Antibody Fv recognition of UPF0235 protein DCR71_04990 from Dehalococcoidia

Target sequence (residues cited without a prefix): MPLDLQNTDESHAKIAVQITPSASKNEVIGMQNDVLRIKISAPPVKGKANKELIDYLSHLLGISKDRLDIIKGHTSKNKLISIEGLSKISVLEKILSDTTR

Starting Fv (heavy chain H: and light chain L:, each numbered sequentially): VH: QVQLVQSGAEVKKPGSSVKVSCKASGGNFRKFAFSWVRQAPGQGLEWMGGIQLLLGMTNYAQKFQGRVTITADESTSTAYMELSSLRSEDTAVYYCARGQFVGDDISGRVSAKTDIWGQGTTVTVSS VL: QSALTQPASVSASPGQSITISCTGTSSEIGNNDRISWYQQHPGKAPKLLIFDVSKRPSGVSHRFSGSKSGNTASLTISGLQAEDEADYYCASRPSLVTSVFGTGTKVTVL

Structure prediction before any mutation:
């Protein structure tokens, strides 16, 4: 799939993720078959992993948590995340970026 | 102190293959984008293809599709370019180049720059 | 596919300013701010002068500046010096793993 747009239109990105809970740290592992693989440092109990995932994505993308929503897979390692106000390409670029500050 | 060090010059016969290596020092190898660019004698720079390891993305210029394979080995921080079915017109200097993505906390935009180049690898194809 | 279009050569006397154009499509240039300029002396690898249309990496002289209007990007070299005699290439990165180079411009200092 070509990722050839740099300009962001305001939109809702939908990103498939696969989490590995109970990891030693939060970490983006990579993308395979259009699924973003993420290690999450919280256990997969009582919504703790979901909360940590949203906290991590909020920090990584530099956006408030209320712009992030798990729309599918609340009890599954395979989740669909909605991200308000970013395109899918913008999300991937932010994941790749190093901050100069 | 970041460097890209490429493998040495190669002399090849038509119809054979060449695999050029590009070892990166420093940094966050999986987050970089690596490009392969060649330059035939007296000619301009020609993009061949690129790889971004973290996202698992690879793309090739249409001219080289089917003949070029670009890979990377994270454990050795080395990118590779293999060109098959060599012809005399493939005689060129082959460069690897590293692209970096940098965020701006104020604007929220992501810059992309290709600031580090390997020294080049001369491949000569002659019978 | 198609290289970005640059003039084949530009020349000027020391101290003058020159501008090198780089023209492509809207996806390559007009709607894409990932435009870079490279300097290449004979036998050397290219050196990055400008990225993101107009940004200079550290260590690059302020005599080099970049701009864009429509589908044309421009590199300006002010206060031309003998060491500026080289080949210059623009490049566009329209996607994360796709780049395209310009045809190259030989700059001659008279």
């Amino acid at each position: 799939m070509p990722l050839d747009l740099q300009n962001t239109d305001e939109s809702h990105a939908k990103i498939a993720v696969q989490i590995t809970p109970s990891a030693s740290k939060n970490e983006v592992i990579g993308m395979q078959n259009d699924v973003l693989r993420i290690k999450i440092s919280a256990p997969p109990v009582k919504g703790k992993a979901n909360k940590e995932l949203i906290d991590y994505l909020s920090h990584l993308l530099g956006i408030s948590k209320d712009r992030l929503d798990i729309i599918k897979g609340h009890t599954s390692k395979n989740k669909l995340i909605s991200i308000e106000g970013l395109s899918k390409i913008s999300v991937l670029e932010k994941i790749l970026s190093d901050t100069t500050r | 102190q970041v460097q890209l060090v490429q493998s040495g010059a190669e002399v090849k016969k038509p119809g054979s293959s060449v695999k050029v290596s590009c070892k990166a020092s420093g940094g966050n190898f999986r987050k970089f984008a690596f490009s392969w660019v060649r330059q035939a004698p007296g000619q301009g720079l020609e993009w061949m293809g690129g790889i971004q390891l973290l996202l698992g993305m690879t793309n090739y210029a249409q001219k080289f599709q089917g003949r070029v394979t670009i890979t990377a080995d994270e454990s050795t921080s080395t990118a590779y370019m293999e060109l098959s079915s060599l012809r005399s017109e493939d005689t060129a200097v082959y460069y690897c180049a590293r692209g970096q993505f940098v965020g701006d906390d104020i604007s929220g935009r992501v810059s992309a720059k290709t600031d580090i180049w390997g020294q080049g690898t001369t491949v000569t194809v002659s019978s | 596919q198609s290289a970005l279009t640059q003039p084949a050569s530009v020349s000027a006397s020391p101290g003058q300013s020159i501008t090198i154009s780089c023209t492509g499509t809207s996806s390559e240039i007009g709607n894409n701010d990932r435009i870079s300029w490279y300097q290449q002396h004979p036998g050397k690898a290219p050196k990055l002068l400008i990225f993101d249309v107009s940004k200079r990496p550290s260590g690059v002289s302020h005599r080099f500046s970049g701009s864009k209007s429509g589908n044309t990007a421009s590199l300006t070299i002010s206060g031309l010096q003998a060491e500026d005699e080289a080949d210059y290439y623009c490049a566009s990165r329209p996607s994360l793993v796709t780049s395209v180079f310009g045809t190259g411009t030989k700059v001659t200092v008279l």

All structures and binding outcomes described here are computed predictions, and none has been measured.

1. L:Pro94→Leu alters a CDR-L3 proline that grazes target Leu3, Asp4 and Leu5. The modelled interaction becomes much stronger, and this mutant becomes the template, the design on which further edits are made. The leucine itself only brushes Met1, but the pose shifts: H:Lys31 now packs against Leu96, H:Phe101 against Glu93 and L:Arg34 against Ile89, all in one target helix. Removing proline's backbone constraint may let the Fv settle more closely onto that helix.

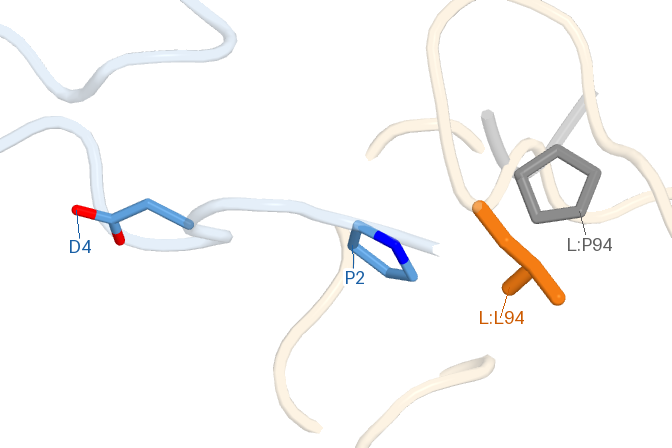
L:Pro94→Leu near target Pro2 and Asp4, with the old side chain in gray, the new one in orange and target residues in blue. These views use one predicted model apiece and draw its polar contacts as dashes; the text goes by what most predictions agree on, which may be fewer bonds.

2. H:Leu54→Gln + H:Asp104→Tyr replaces a CDR-H2 leucine packed against Leu96 and a CDR-H3 aspartate that skims Arg101. The modelled interaction is far weaker. No reliable pose emerges. A polar amide may suit the hydrophobic Leu96 surface poorly, although the bulky tyrosine could also be responsible.

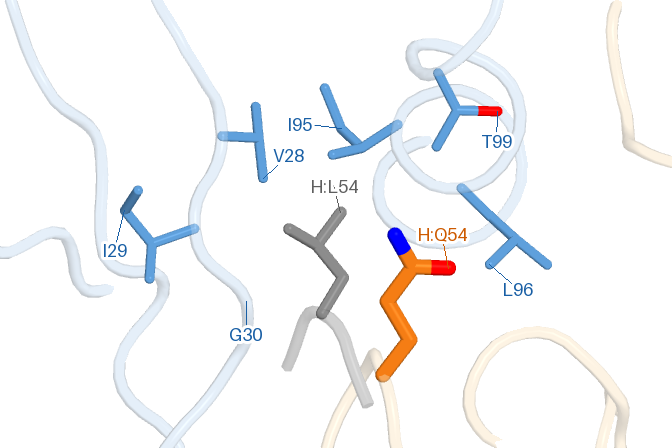
H:Leu54→Gln with target Val28, Ile29, Gly30, Ile95, Leu96 and Thr99.

3. H:Gln100→Tyr + H:Asp105→Trp changes two CDR-H3 residues, the first lightly touching Asp98 and the second lying against Arg101. Predicted binding stays about the same, and the template is kept. H:Tyr100 packs against Asp98 and hydrogen-bonds to it, while H:Trp105 finds no steady partner. The gain and loss may cancel, or neither may matter much.

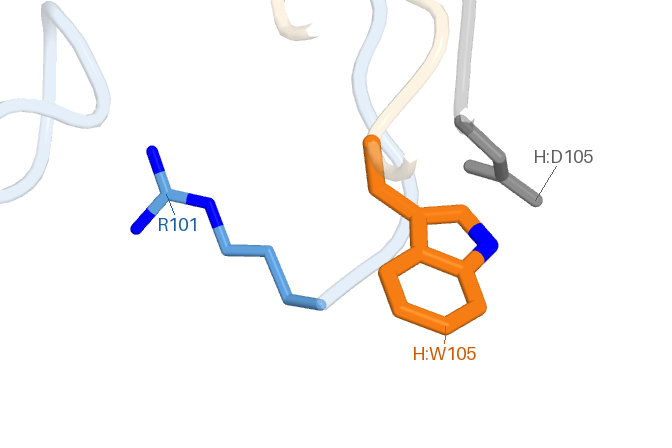
H:Asp105→Trp beside target Arg101.

4. H:Phe101→Gln removes a CDR-H3 ring that packs against Glu93 and Leu96, at a position sharing a backbone hydrogen bond with Asp98. This single edit greatly weakens the modelled interaction. The Fv no longer has a dependable pose, probably because a flexible, polar glutamine cannot replace the broad nonpolar face that the ring lays on the helix.

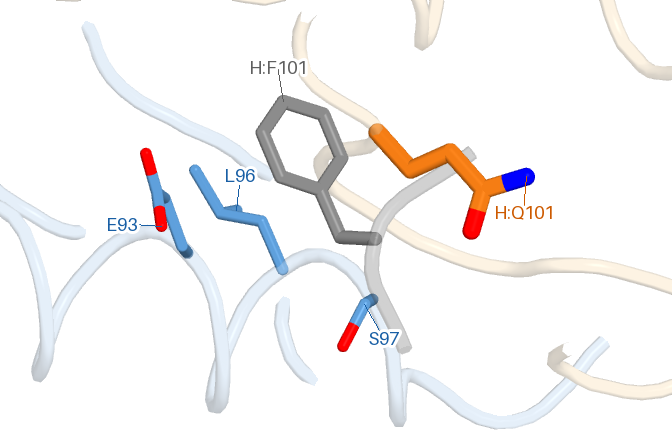
H:Phe101→Gln with target Glu93, Leu96 and Ser97.

5. H:Gly103→Lys adds a long side chain where the CDR-H3 backbone hydrogen-bonds to Ser97. The modelled interaction is essentially unchanged, and the edit is set aside. The lysine only grazes Ser97 and the hydrogen bond is gone, which suggests that this bond is dispensable.

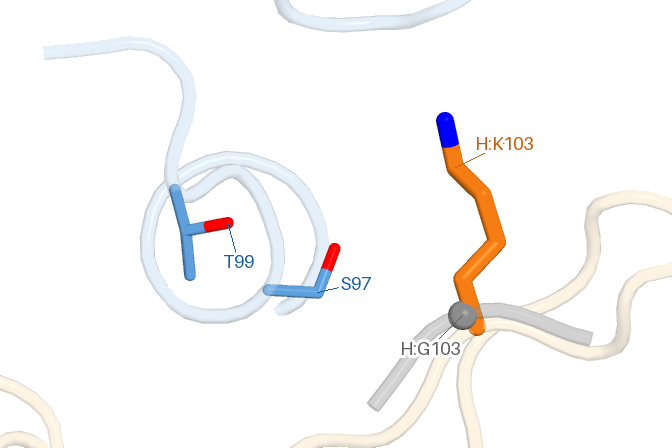
H:Gly103→Lys near target Ser97 and Thr99.

6. H:Asp105→Glu lengthens the acidic side chain that rests against Arg101. Predicted strength hardly moves, so the template stands. The glutamate makes no lasting target contact. As in mutant 3, contact with this terminal arginine appears to contribute little.

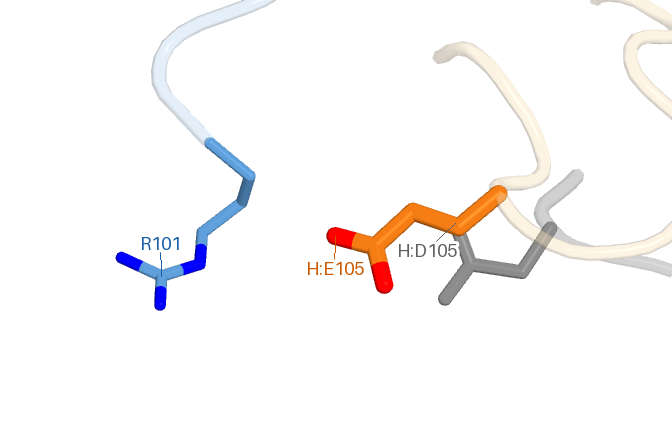
H:Asp105→Glu beside target Arg101.

7. H:Gly108→His places a ring on a CDR-H3 residue whose backbone hydrogen-bonds to Lys94. The result is level with the template in the model, and glycine stays. Histidine keeps the same bond, consistent with a main-chain contact that depends little on the side chain.

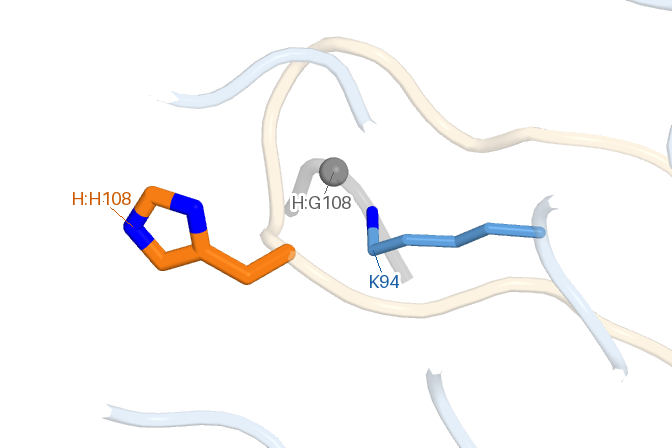
H:Gly108→His next to target Lys94.

8. H:Gly103→Lys + L:Leu96→Ile revisits the glycine bonded to Ser97 and reshapes a CDR-L3 leucine packed against Leu92, Glu93 and Leu96. The modelled interaction gets stronger, and both edits enter the template. H:Lys103 brushes Gly62 and Ser97, while L:Ile96 keeps the leucine's partners. Elsewhere, H:Leu54 regains two contacts of the starting design: packing against Gly30 and a backbone hydrogen bond with Met31. Lysine alone made no difference in mutant 5, so the gain probably comes from the isoleucine or from the combination. Its branching close to the backbone may subtly reseat the Fv.

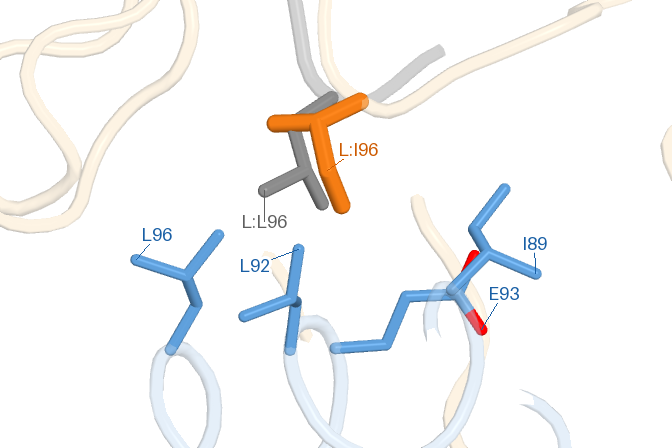
L:Leu96→Ile with target Ile89, Leu92, Glu93 and Leu96.

9. H:Phe101→Tyr adds a hydroxyl to the ring that now lies against Glu93, Leu96 and Ser97. The modelled interaction is neither stronger nor weaker, and phenylalanine is retained. Tyrosine packs against the same residues. Set beside mutant 4, this suggests that the aromatic ring is what matters.

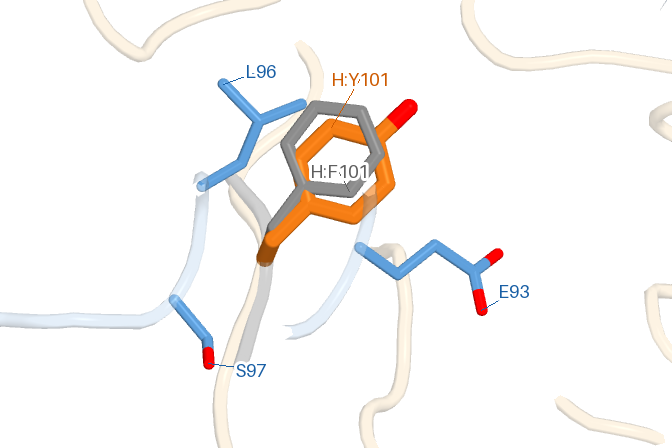
H:Phe101→Tyr with target Glu93, Leu96 and Ser97.

10. H:Gln52→Gly + H:Lys103→Asn deletes a CDR-H2 side chain packed against Leu96 and shortens the lysine near Gly62 and Ser97. A much weaker modelled interaction results. H:Gly52 has no steady target contact, while H:Asn103 forms a backbone hydrogen bond with Asp98. Since H:103 accepts both glycine and lysine, lost packing at Leu96 or a looser CDR-H2 is the likelier cause, but neither edit is tested alone.

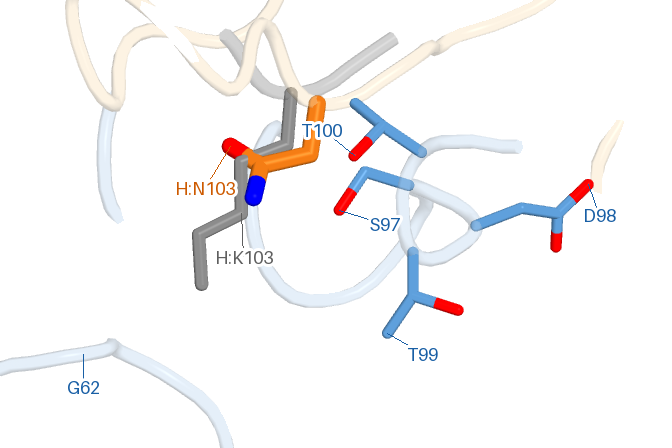
H:Lys103→Asn with target Gly62, Ser97, Asp98, Thr99 and Thr100.

11. L:Arg93→Leu removes a CDR-L3 salt bridge to Glu93. Predicted binding is comparable to that of the template, which is kept. The leucine makes no stable target contact, the pose shifts, and L:Arg34 stops packing against Ile89. The bridge may be expendable because L:Arg34 in CDR-L1 also pairs with Glu93.

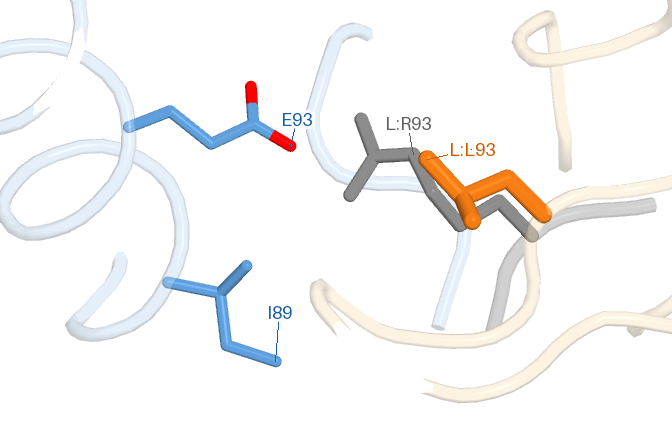
L:Arg93→Leu near target Ile89 and Glu93.

12. H:Leu55→Met changes a CDR-H2 leucine that packs against Met31, Leu92 and Leu96, where a target strand meets the helix. The modelled interaction holds steady, and the edit is not adopted. Methionine keeps those partners and reaches Ile95, while L:Ile96 loses its packing against Glu93. This hydrophobic patch seems to accept more than one nonpolar shape.

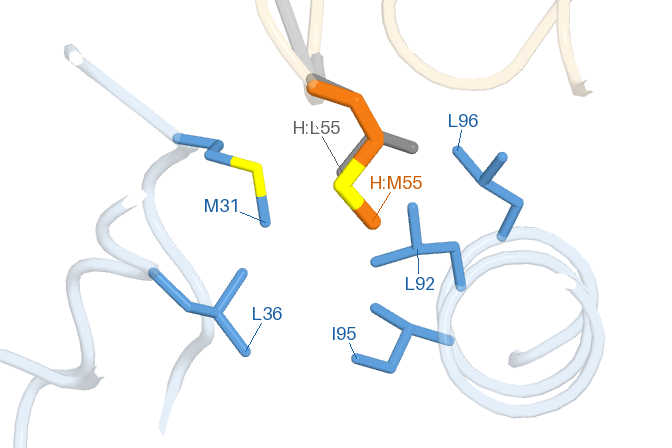
H:Leu55→Met with target Met31, Leu36, Leu92, Ile95 and Leu96.

13. H:Phe101→Asp + H:Ser107→Arg replaces the ring on Glu93, Leu96 and Ser97, along with a CDR-H3 serine that grazes Gln6 and Asn7. The modelled interaction weakens sharply. Neither new residue holds a target contact, and the pose shifts. H:Leu55 takes over the Gly30 packing and Met31 backbone bond from H:Leu54, H:Arg30 loses its hydrogen bond to the Ile29 backbone, and L:Arg34 gains one to Ser90. Given mutant 4, losing the ring is a plausible cause, perhaps worsened by placing a negative charge near Glu93, though the arginine may contribute.

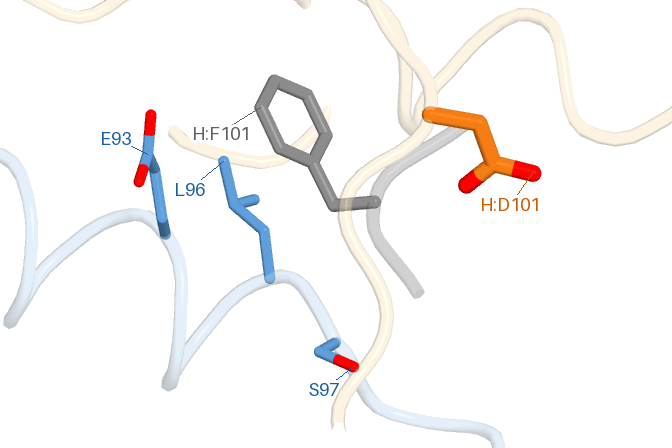
H:Phe101→Asp with target Glu93, Leu96 and Ser97.

14. H:Gly56→Thr puts a small polar side chain on a CDR-H2 glycine in slight contact with Met31. No real change in predicted strength follows, and the template remains. Threonine hydrogen-bonds to the Met31 backbone, but a bond that probably just replaces one to water may yield little.

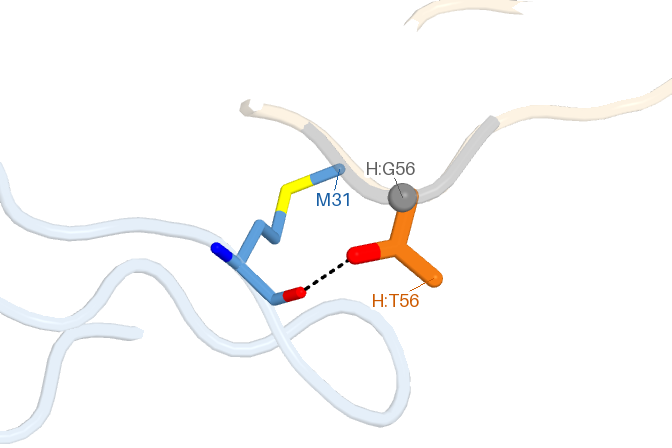
H:Gly56→Thr beside target Met31.

15. H:Ser107→Asn + L:Ser95→Thr enlarges two serines, the first skimming Gln6 and Asn7 and the second, in CDR-L3, skimming Ile89. The modelled interaction is much as before, so neither edit is kept. H:Asn107 has no persistent contact, and L:Thr95 still only brushes Ile89. Both positions appear peripheral.

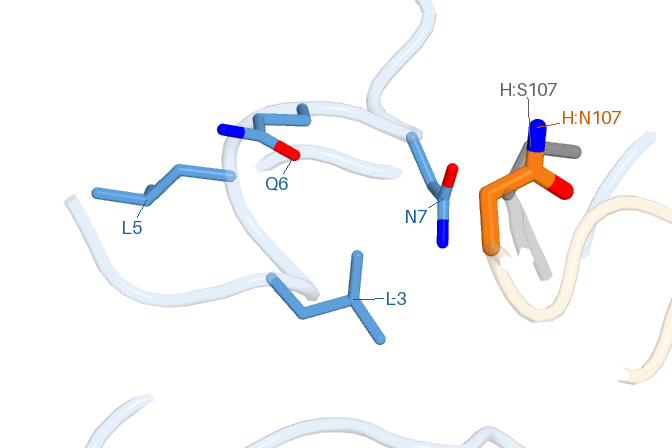
H:Ser107→Asn near target Leu3, Leu5, Gln6 and Asn7.

16. H:Leu55→Arg + H:Lys103→His exchanges the leucine on Met31, Leu92 and Leu96 and the lysine that grazes Gly62 and Ser97. The modelled interaction is far weaker than the template's. No trustworthy pose is found. Forcing a charged group into the hydrophobic patch is the likely cost, although the histidine's share cannot be separated.

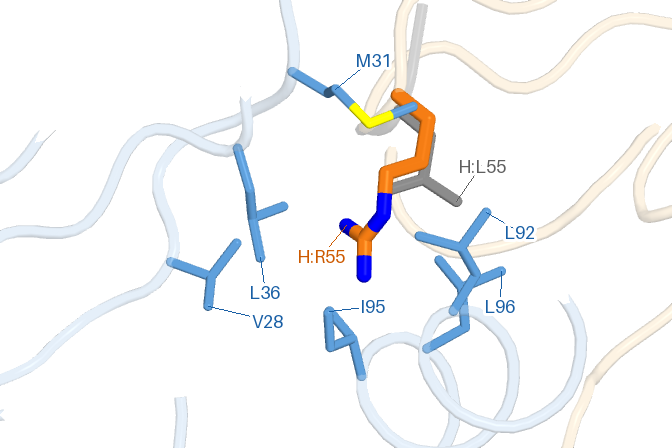
H:Leu55→Arg overlaid on the template's pose, with target Val28, Met31, Leu36, Leu92, Ile95 and Leu96.

17. H:Leu55→Phe + H:Gly56→Thr puts a ring in place of the leucine on Met31, Leu92 and Leu96, and again replaces the glycine that skims Met31. Predicted strength is about equal to the template's, and the pair is not adopted. H:Phe55 keeps the old partners and adds Leu36 and Ile95, while H:Thr56 again bonds to the Met31 backbone. The patch evidently has room for a ring, but the contacts do not explain why wider packing brings no gain.

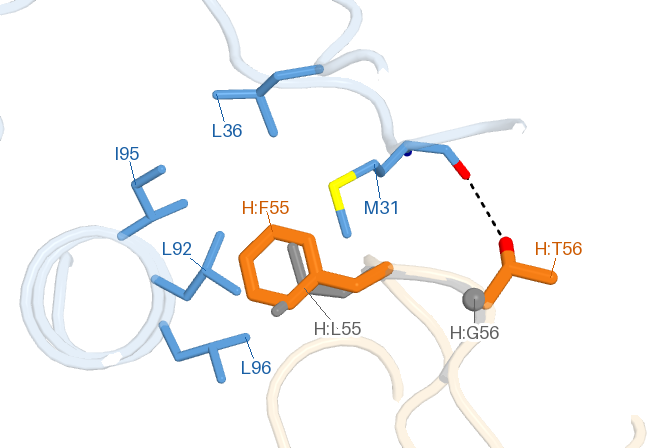
H:Leu55→Phe + H:Gly56→Thr with target Met31, Leu36, Leu92, Ile95 and Leu96.

The best design is mutant 8, which carries L:Pro94→Leu + H:Gly103→Lys + L:Leu96→Ile. It has a confidently predicted interface and a much stronger modelled interaction than the starting Fv.

Final sequence: VH: QVQLVQSGAEVKKPGSSVKVSCKASGGNFRKFAFSWVRQAPGQGLEWMGGIQLLLGMTNYAQKFQGRVTITADESTSTAYMELSSLRSEDTAVYYCARGQFVKDDISGRVSAKTDIWGQGTTVTVSS VL: QSALTQPASVSASPGQSITISCTGTSSEIGNNDRISWYQQHPGKAPKLLIFDVSKRPSGVSHRFSGSKSGNTASLTISGLQAEDEADYYCASRLSIVTSVFGTGTKVTVL

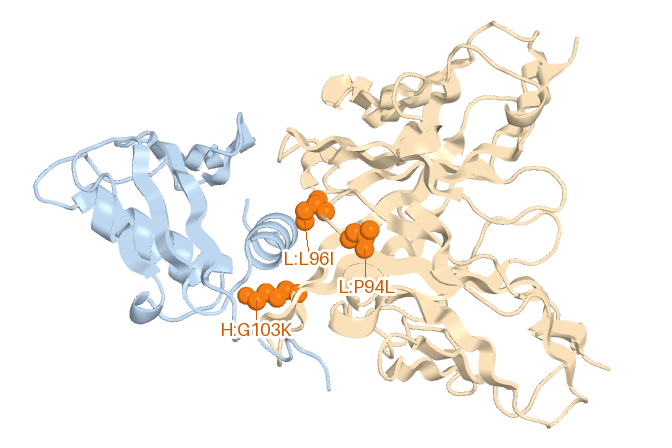
The whole final complex, with the target in pale blue, the binder in pale orange and side chains that differ from the start as orange spheres.

The predictions favor a binder that covers the target helix from Ile89 to Ser97 and the neighboring strand from Ile29 to Met31. Target Leu96 is the hub, contacted by H:Lys31, H:Gln52, H:Leu54, H:Leu55, H:Phe101 and L:Ile96. The clearest preference is for an aromatic ring at H:101, either phenylalanine or tyrosine. H:55 suits a sizeable nonpolar residue, with leucine, methionine and phenylalanine all accommodated. Keeping H:Gln52 and H:Leu54 also looks prudent, though that evidence comes from paired edits. In CDR-L3, the models prefer leucine to proline at L:94, and isoleucine at L:96 in the company of H:Lys103.

Around this core, H:Val110 rests on the helix, L:Arg34 and L:Arg93 pair with Glu93, and H:Arg30 and H:Leu54 hydrogen-bond to the strand's backbone. Of these salt bridges, the one from L:Arg93 appears optional. The changes to avoid, by these predictions, are small or flexible polar replacements for the H:101 ring and, less certainly, polarity at H:54, charge at H:55 or glycine at H:52. Extra hydrogen bonds and modest substitutions at the rim bring no predicted gain, while both improvements accompany added contacts away from the edited residues.